Scientist: This site on a bacterial DUF6998 domain-containing protein mixes greasy leucine, proline and tryptophan side chains with charged ones. How can a minibinder cover the first kind without burying the second unpartnered?

The target is MATERADTIPVTPAMLKAIREAISAALDYERTVPDKRKLGITGEAGEVLCCDLLGLRMCVDPRSQGFDAMDNDDKRVQIKSRRSESPGLPSDSGRVGSFSPHEFDYALLVLMTHDYQIAEIWRGDYRAIIDLIDRQKRRNPSILSFKQKAKCVWPPVKNRKTGN

The starting binder is MSLLEELRKLIQEQIKAFRKIWESEGPVSKKDEKELKESFKKLVKFLNKNKDELIKENEDVEWIADQVEKRKKNGSLSLQMADYFIEILS

A model of the two together, with the target as the first chain:
């Protein structure tokens, strides 16, 4: 089974403009309706925005391919997105999102503020997180447990050398 | 103008090109997309030419250059990344 490069696309300015317009409309809708009602675009918005920020190529058919994106080293990337319902970040007690049994090389947890701003991205390599995922039937670890096996890749880690 | 000041200017040209796209009505025009891609090419050329000297002035340029290299297939920075570059070059 071969994965062809034609099965992925970069995030284009047109895609970014379109998703920003969808976000604006979703936020307008949510201001109009009761607090419990949301327009459920967090997954797609998180994938597009994350792939743009990190320079990943989005899979054309992620359902058939079994992962969401590929990086420049052709690593298979799963993207899980969570958006806070209040100011700040999603709670660490929340869930990452269920993992299918498909293999991937690493997962990205995208944590967004209420207004769809990417606040943090955490990378969990497959080998680091597979036991965490397999530990439970629903394959849906907590954000806290995922972070403990992952590295923050956005914003850049503070201990990165900056010179002088 | 110092090399770091010119680097900042080239990154700001990317930010300006992005804002033009976001603030315009309707579909992304070919002209605006061309300006975005051309400013990115200038940034790449400048970094490739001056990388070693820039790193001597500010070691964070090594990471910036690596991120720019990863973006070549996109033909532009991301706006959020560009804002971060300006912050760390301050």
């Amino acid at each position: 089974m071969a994965t062809e490069r034609a099965d992925t696309i970069p995030v284009t300015p047109a895609m970014l403009k379109a998703i920003r317009e969808a976000i604006s409309a979703a936020l307008d809708y949510e201001r109009t309706v009761p607090d419990k009602r949301k327009l459920g675009i967090t997954g797609e918005a998180g994938e597009v925005l994350c792939c743009d920020l990190l320079g990943l190529r989005m899979c054309v058919d992620p359902r058939s391919q079994g992962f969401d994106a590929m990086d420049n080293d052709d690593k298979r990337v799963q993207i899980k997105s969570r958006r806070s319902e209040s100011p700040g970040l999603p709670s660490d007690s929340g869930r990452v999102g269920s993992f299918s049994p498909h293999e991937f090389d690493y997962a990205l947890l995208v944590l967004m503020t209420h207004d769809y701003q990417i606040a943090e991205i955490w990378r969990g390599d497959y080998r680091a997180i597979i036991d965490l995922i397999d530990r439970q039937k629903r394959r849906n670890p907590s954000i806290l447990s995922f972070k403990q096996k992952a590295k923050c890749v956005w914003p850049p880690v503070k201990n990165r050398k900056t010179g002088n | 103008m110092s090399l770091l000041e010119e680097l900042r200017k080239l990154i700001q040209e990317q930010i300006k090109a992005f804002r033009k796209i976001w603030e315009s009505e309707g579909p992304v025009s070919k002209k605006d997309e061309k300006e975005l891609k051309e400013s990115f090419k200038k940034l790449v050329k400048f970094l490739n030419k001056n990388k070693d000297e820039l790193i001597k002035e500010n070691e964070d340029v090594e990471w910036i250059a690596d991120q720019v290299e990863k973006r070549k297939k996109n033909g532009s920075l991301s706006l959020q990344m560009a804002d971060y570059f300006i912050e760390i070059l301050s």

Colleague: The structures and effects we discuss are all computational predictions, not measurements. Binder helix 1 and the following loop meet the target helix bearing K17, while helices 3 and 4 face target D52, L53, W154 and P156. Each design mutates the best binder so far, the template.

Scientist: What do E59G and W63F do in helix 3?

Colleague: They give a better predicted binder, which becomes the template. Phenylalanine rests against target P156 as tryptophan did, so a smaller ring seems sufficient. Position 59 has no lasting contact either way, and neither mutation can take sole credit.

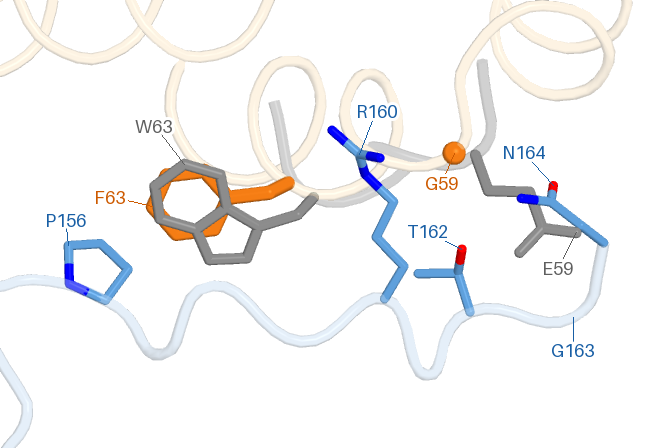
W63F and E59G near target P156 and R160, with old side chains gray, new ones orange and target residues blue. Only one of the repeated predictions is pictured each time, with dashes for its possible hydrogen bonds; the text counts only contacts that most of the models share.

Scientist: And F18S with K73I?

Colleague: Predicted binding is essentially unchanged, so the template stays. In helix 1, serine gives up a glancing contact with target L16. In helix 3, isoleucine packs against target R57, replacing a lysine that put like charges close together, yet the pair gains nothing.

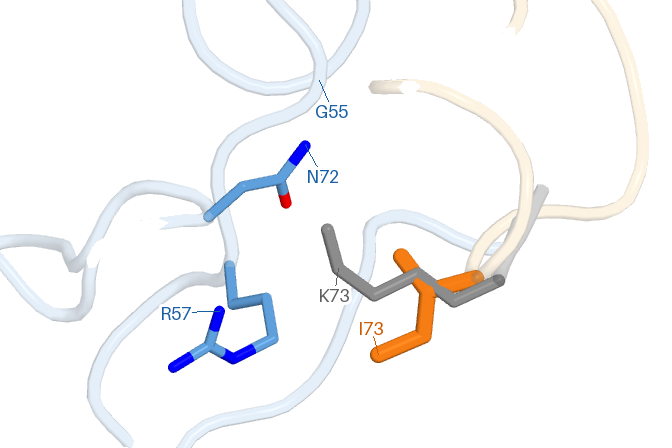
K73I beside target G55, R57 and N72.

Scientist: How about L36E and E62H?

Colleague: That design is a much poorer predicted binder. Position 36, in helix 2, still meets target P13, but now presses a carboxylate against a nonpolar ring, plausibly at a cost in lost hydration. Binder I21 also loses its backbone hydrogen bond to target K17. Position 62 makes no regular target contact, though it could share the blame.

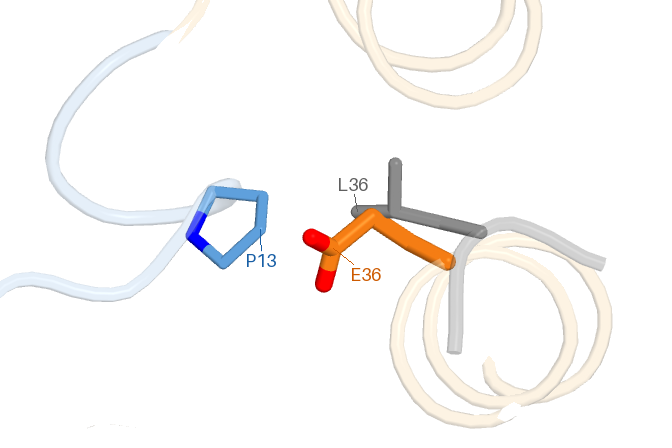
L36E next to target P13.

Scientist: What happens with W22Y and R71F?

Colleague: The pair is computed to be unfavorable. In helix 1, position 22 moves from target R20 to P13, L16 and K17. In helix 3, arginine had both a salt bridge and a hydrogen bond to the backbone at target D52; phenylalanine instead lies against target L54 and G55. That packing may be inadequate compensation.

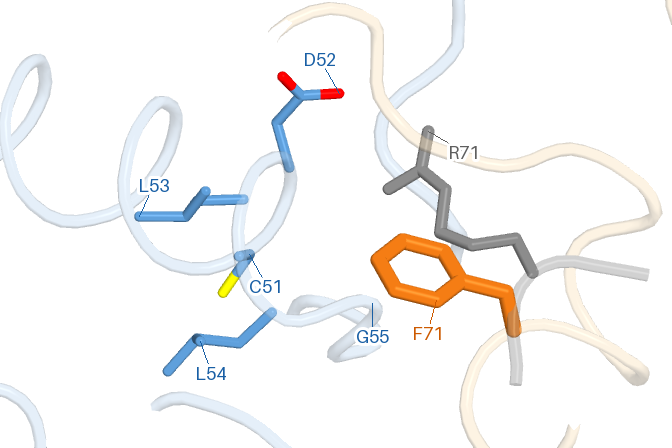
R71F alongside target D52, L53, L54 and G55.

Scientist: Take F63L with S78H.

Colleague: It is a far poorer predicted binder, with no reliable bound arrangement. In the template, F63 covers target P156, and the loop residue S78 hydrogen-bonds to target D52. Losing the flat ring or crowding the serine's niche could each be responsible.

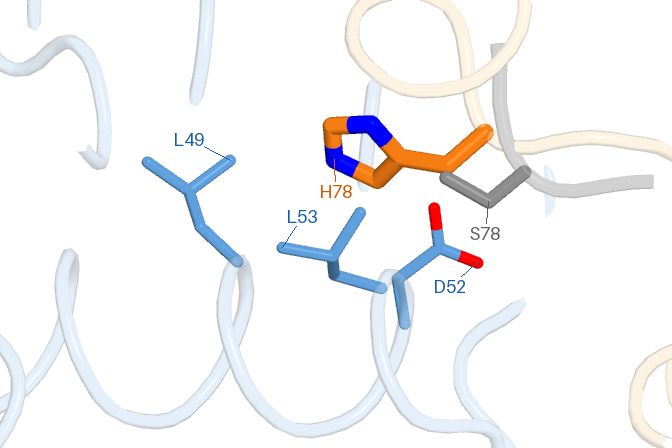
S78H near target L49, D52 and L53.

Scientist: What does F18S do alone?

Colleague: It is computed to be neutral. The faint touch on target L16 disappears, while binder W22 and V28 pick up target P13. The ring seems dispensable in this template.

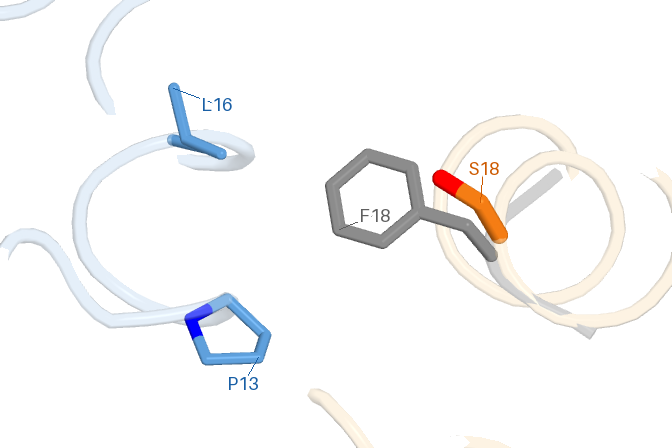
F18S with target P13 and L16.

Scientist: And I21F together with D60K?

Colleague: Predicted binding holds level. Phenylalanine keeps the backbone hydrogen bond to target K17 and reaches target P13, but binder S24 loses a hydrogen bond to K17, so the changes may cancel. Position 60, in helix 3, stays clear of the target with either charge.

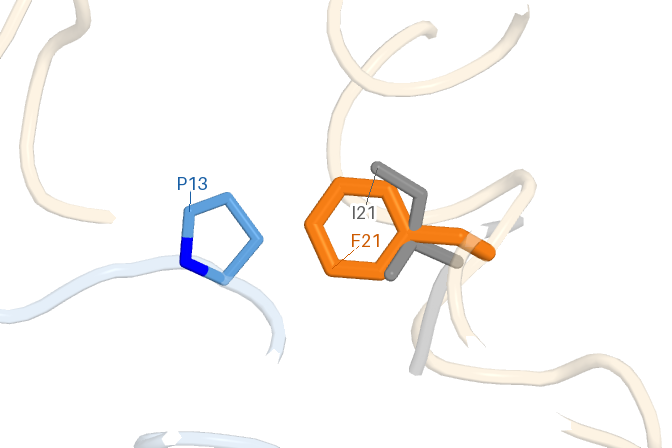
I21F beside target P13.

Scientist: What about E33D in helix 2?

Colleague: It makes no real difference to predicted binding. Both acids only graze target P13, so shortening the side chain probably has little to disturb.

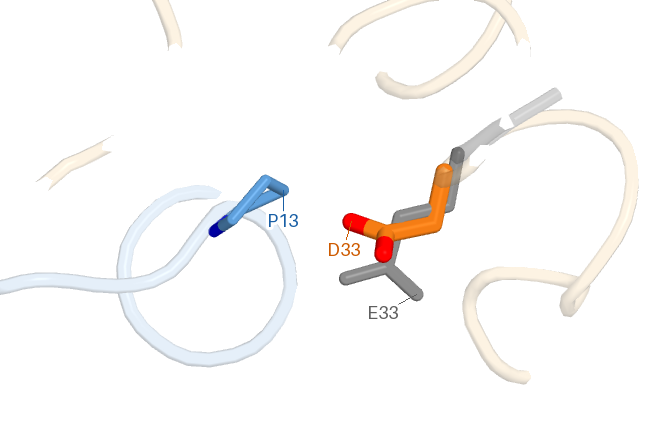
E33D near target P13.

Scientist: How does K70I fare in helix 3?

Colleague: It is a better predicted binder and becomes the template. The backbone hydrogen bond to target N72 persists, so the contacts don't explain the gain. A compact nonpolar side chain may suit the neighborhood of target L54 and G55 better than a flexible, charged one.

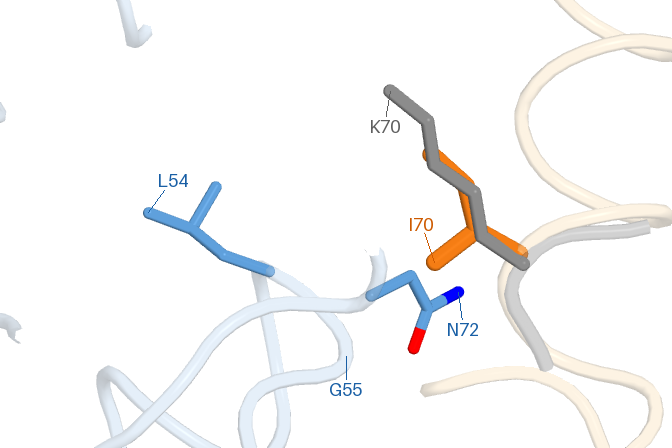
K70I with target L54, G55 and N72.

Scientist: And K37R plus K73V?

Colleague: They are computed to be strongly unfavorable, and the binder has no dependable placement. That is hard to explain: K37, in helix 2, had no stable target contact, and K73 sat near the like charges of target R5 and R57. Valine is a weak helix former, but the similarly branched isoleucine was tolerated here.

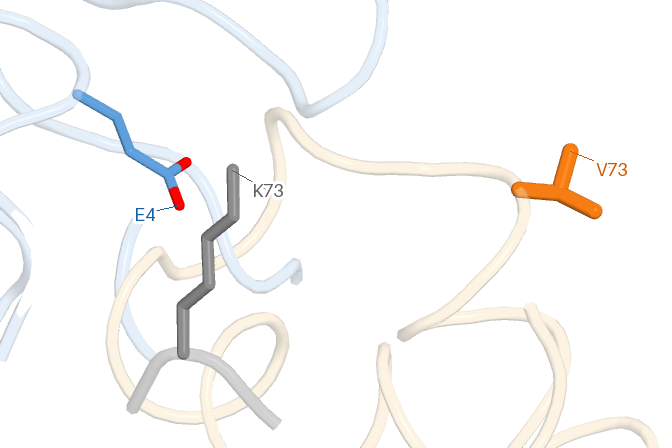
K73V laid onto the template's pose, with target E4.

Scientist: Suppose W22Y comes with R71H.

Colleague: The combination is computed to be about neutral, and the template stands. Tyrosine covers target L16, K17 and R20 as tryptophan did. Histidine loses the links to target D52 but hydrogen-bonds to the backbone of target L53 and packs against G55. The salt bridge therefore looks replaceable, perhaps when another polar bond takes over.

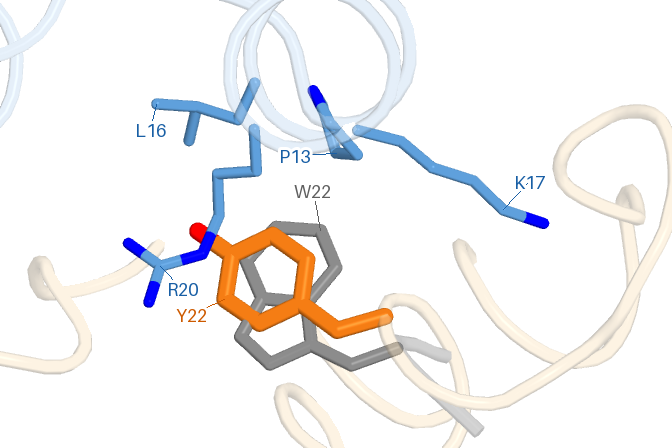
W22Y against target P13, L16, K17 and R20.

Scientist: What does I70P do?

Colleague: It makes a poorer predicted binder. The backbone hydrogen bond to target N72 dwindles to a slight touch. Proline lacks an amide hydrogen and distorts helices, so it probably disturbs the backbone geometry that lysine and isoleucine both allowed.

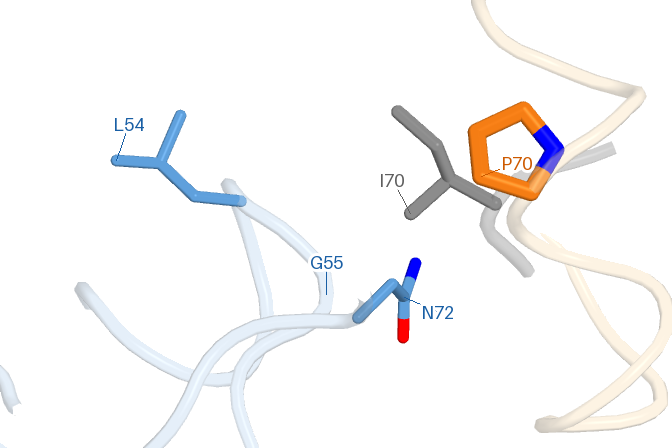
I70P by target L54, G55 and N72.

Scientist: And G26S, in the loop after helix 1?

Colleague: Predicted binding stays much the same. The hydrogen bond to target K17 uses the binder's backbone, which serine also supplies. Binder S24 loses a hydrogen bond to K17, while V28 gains packing on target P13.

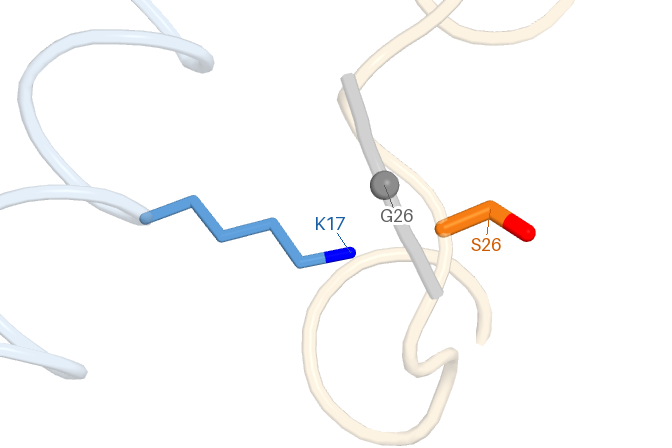
G26S next to target K17.

Scientist: How do F63L and Y84Q fare?

Colleague: They give a much poorer predicted binder that cannot be placed with confidence. F63 lay against target P156, and Y84, in helix 4, against target W154 and P156. Aromatic faces suit proline rings, and both are gone. Both designs containing F63L fall sharply, which casts suspicion on it without isolating it.

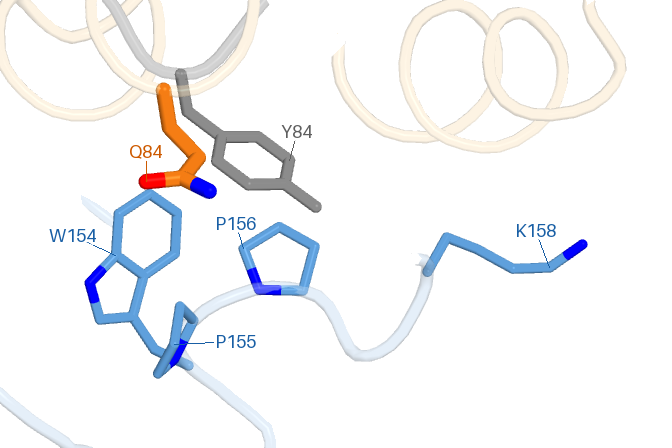
Y84Q near target W154, P156 and K158.

Scientist: What about W22L with Q80K?

Colleague: This pair is computed to be favorable and gives the new template. Leucine still covers target L16, K17 and R20, while binder F18 and I21 settle against target P13, though I21 loses its backbone bond to K17. In helix 4, lysine keeps glutamine's packing on target L53 and W154 and its hydrogen bond to the I118 backbone, and adds packing on I118. Either snugger fit could account for the gain.

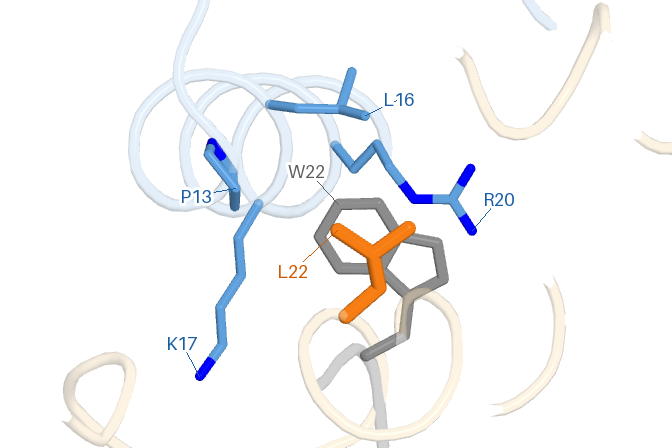
W22L against target P13, L16, K17 and R20.

Scientist: And I21F with S24K?

Colleague: The result is a far poorer predicted binder, with no trustworthy bound structure. I21 packed on target P13, and S24, in the loop, hydrogen-bonded to target K17. Lysine would bring a like charge toward K17. Since I21F was tolerated earlier, S24K is the likelier cause, although the template has changed.

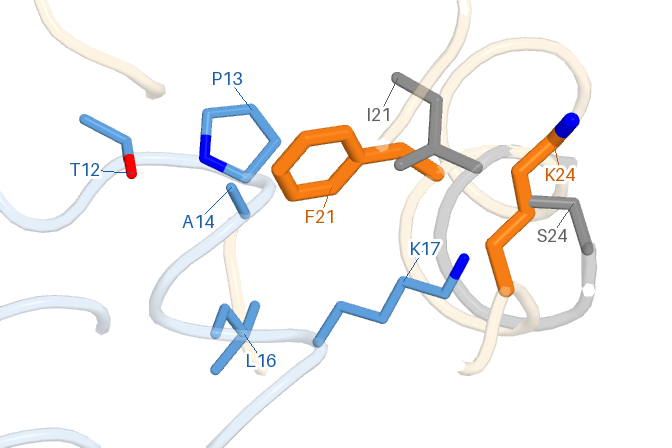
S24K and I21F laid onto the template's pose, with target P13, A14 and K17.

Scientist: What follows from D60N and R71N?

Colleague: They are computed to be unfavorable. In this template D60 forms a salt bridge with target R160, and R71 with target D52. The neutral asparagines merely brush target K158 and G55, respectively. Unlike histidine, asparagine at 71 finds no substitute hydrogen bond, which may contribute.

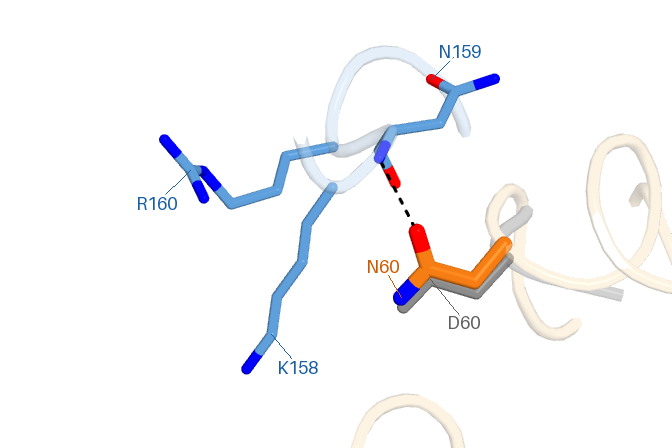
D60N near target K158, N159 and R160.

Scientist: And E33R with Y84R?

Colleague: That is a poorer predicted binder. Position 33 loses its marginal touch on target P13. Arginine at 84 keeps tyrosine's packing on target W154 and P156 and the hydrogen bond to the P156 backbone, so the contacts leave the drop largely unexplained. A positive charge may suit this nonpolar patch less well.

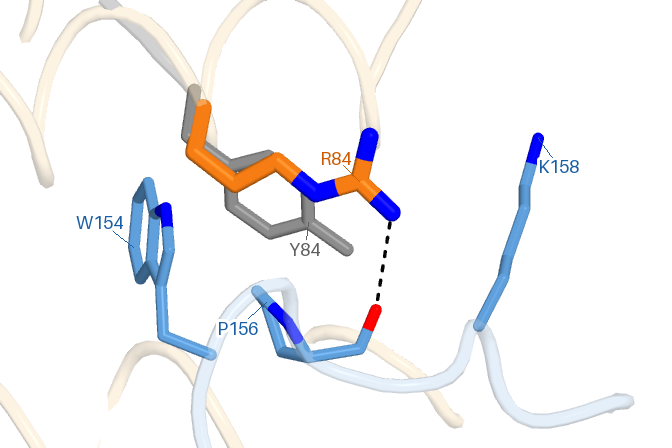
Y84R with target W154, P156 and K158.

Scientist: Which design comes out best overall?

Colleague: The one carrying W22L, E59G, W63F, K70I and Q80K. It is a much better predicted binder than the start, with a confidently modelled interface.

Its sequence is MSLLEELRKLIQEQIKAFRKILESEGPVSKKDEKELKESFKKLVKFLNKNKDELIKENGDVEFIADQVEIRKKNGSLSLKMADYFIEILS

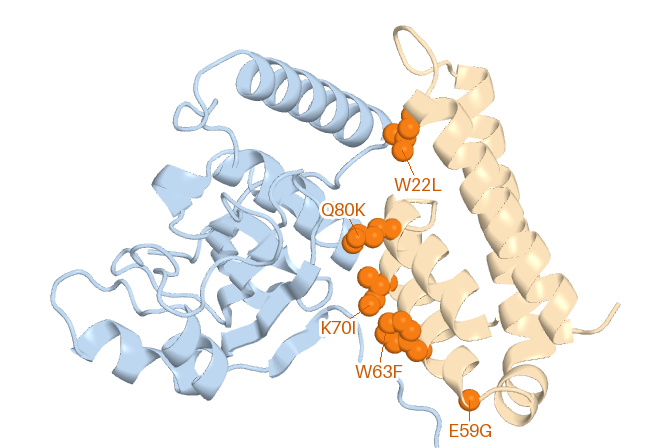
The final complex, with the target pale blue, the binder pale orange and side chains changed from the start as orange spheres.

Scientist: So what does this target want from a binder?

Colleague: The predictions favor nonpolar cover ringed by polar bonds. Binder F18, I21, L22 and V28 cover the target helix from P13 to R20, and the small loop residues S24 and G26 hydrogen-bond to target K17. Aromatics at binder 63 and 84 suit target P156, while M81 and the long chain of K80 lie against target L53 and W154. Isoleucine is favored at binder 70, with its backbone bonded to target N72. Binder R71 and S78 pair with target D52, though histidine can serve at 71, and binder D60 meets target R160.

The predictions argue against proline at binder 70. Less certainly, since these mutations came in pairs, they warn against an acid at 36, lysine at 24, histidine at 78, phenylalanine or asparagine at 71, and losing the aromatic rings at 63 and 84.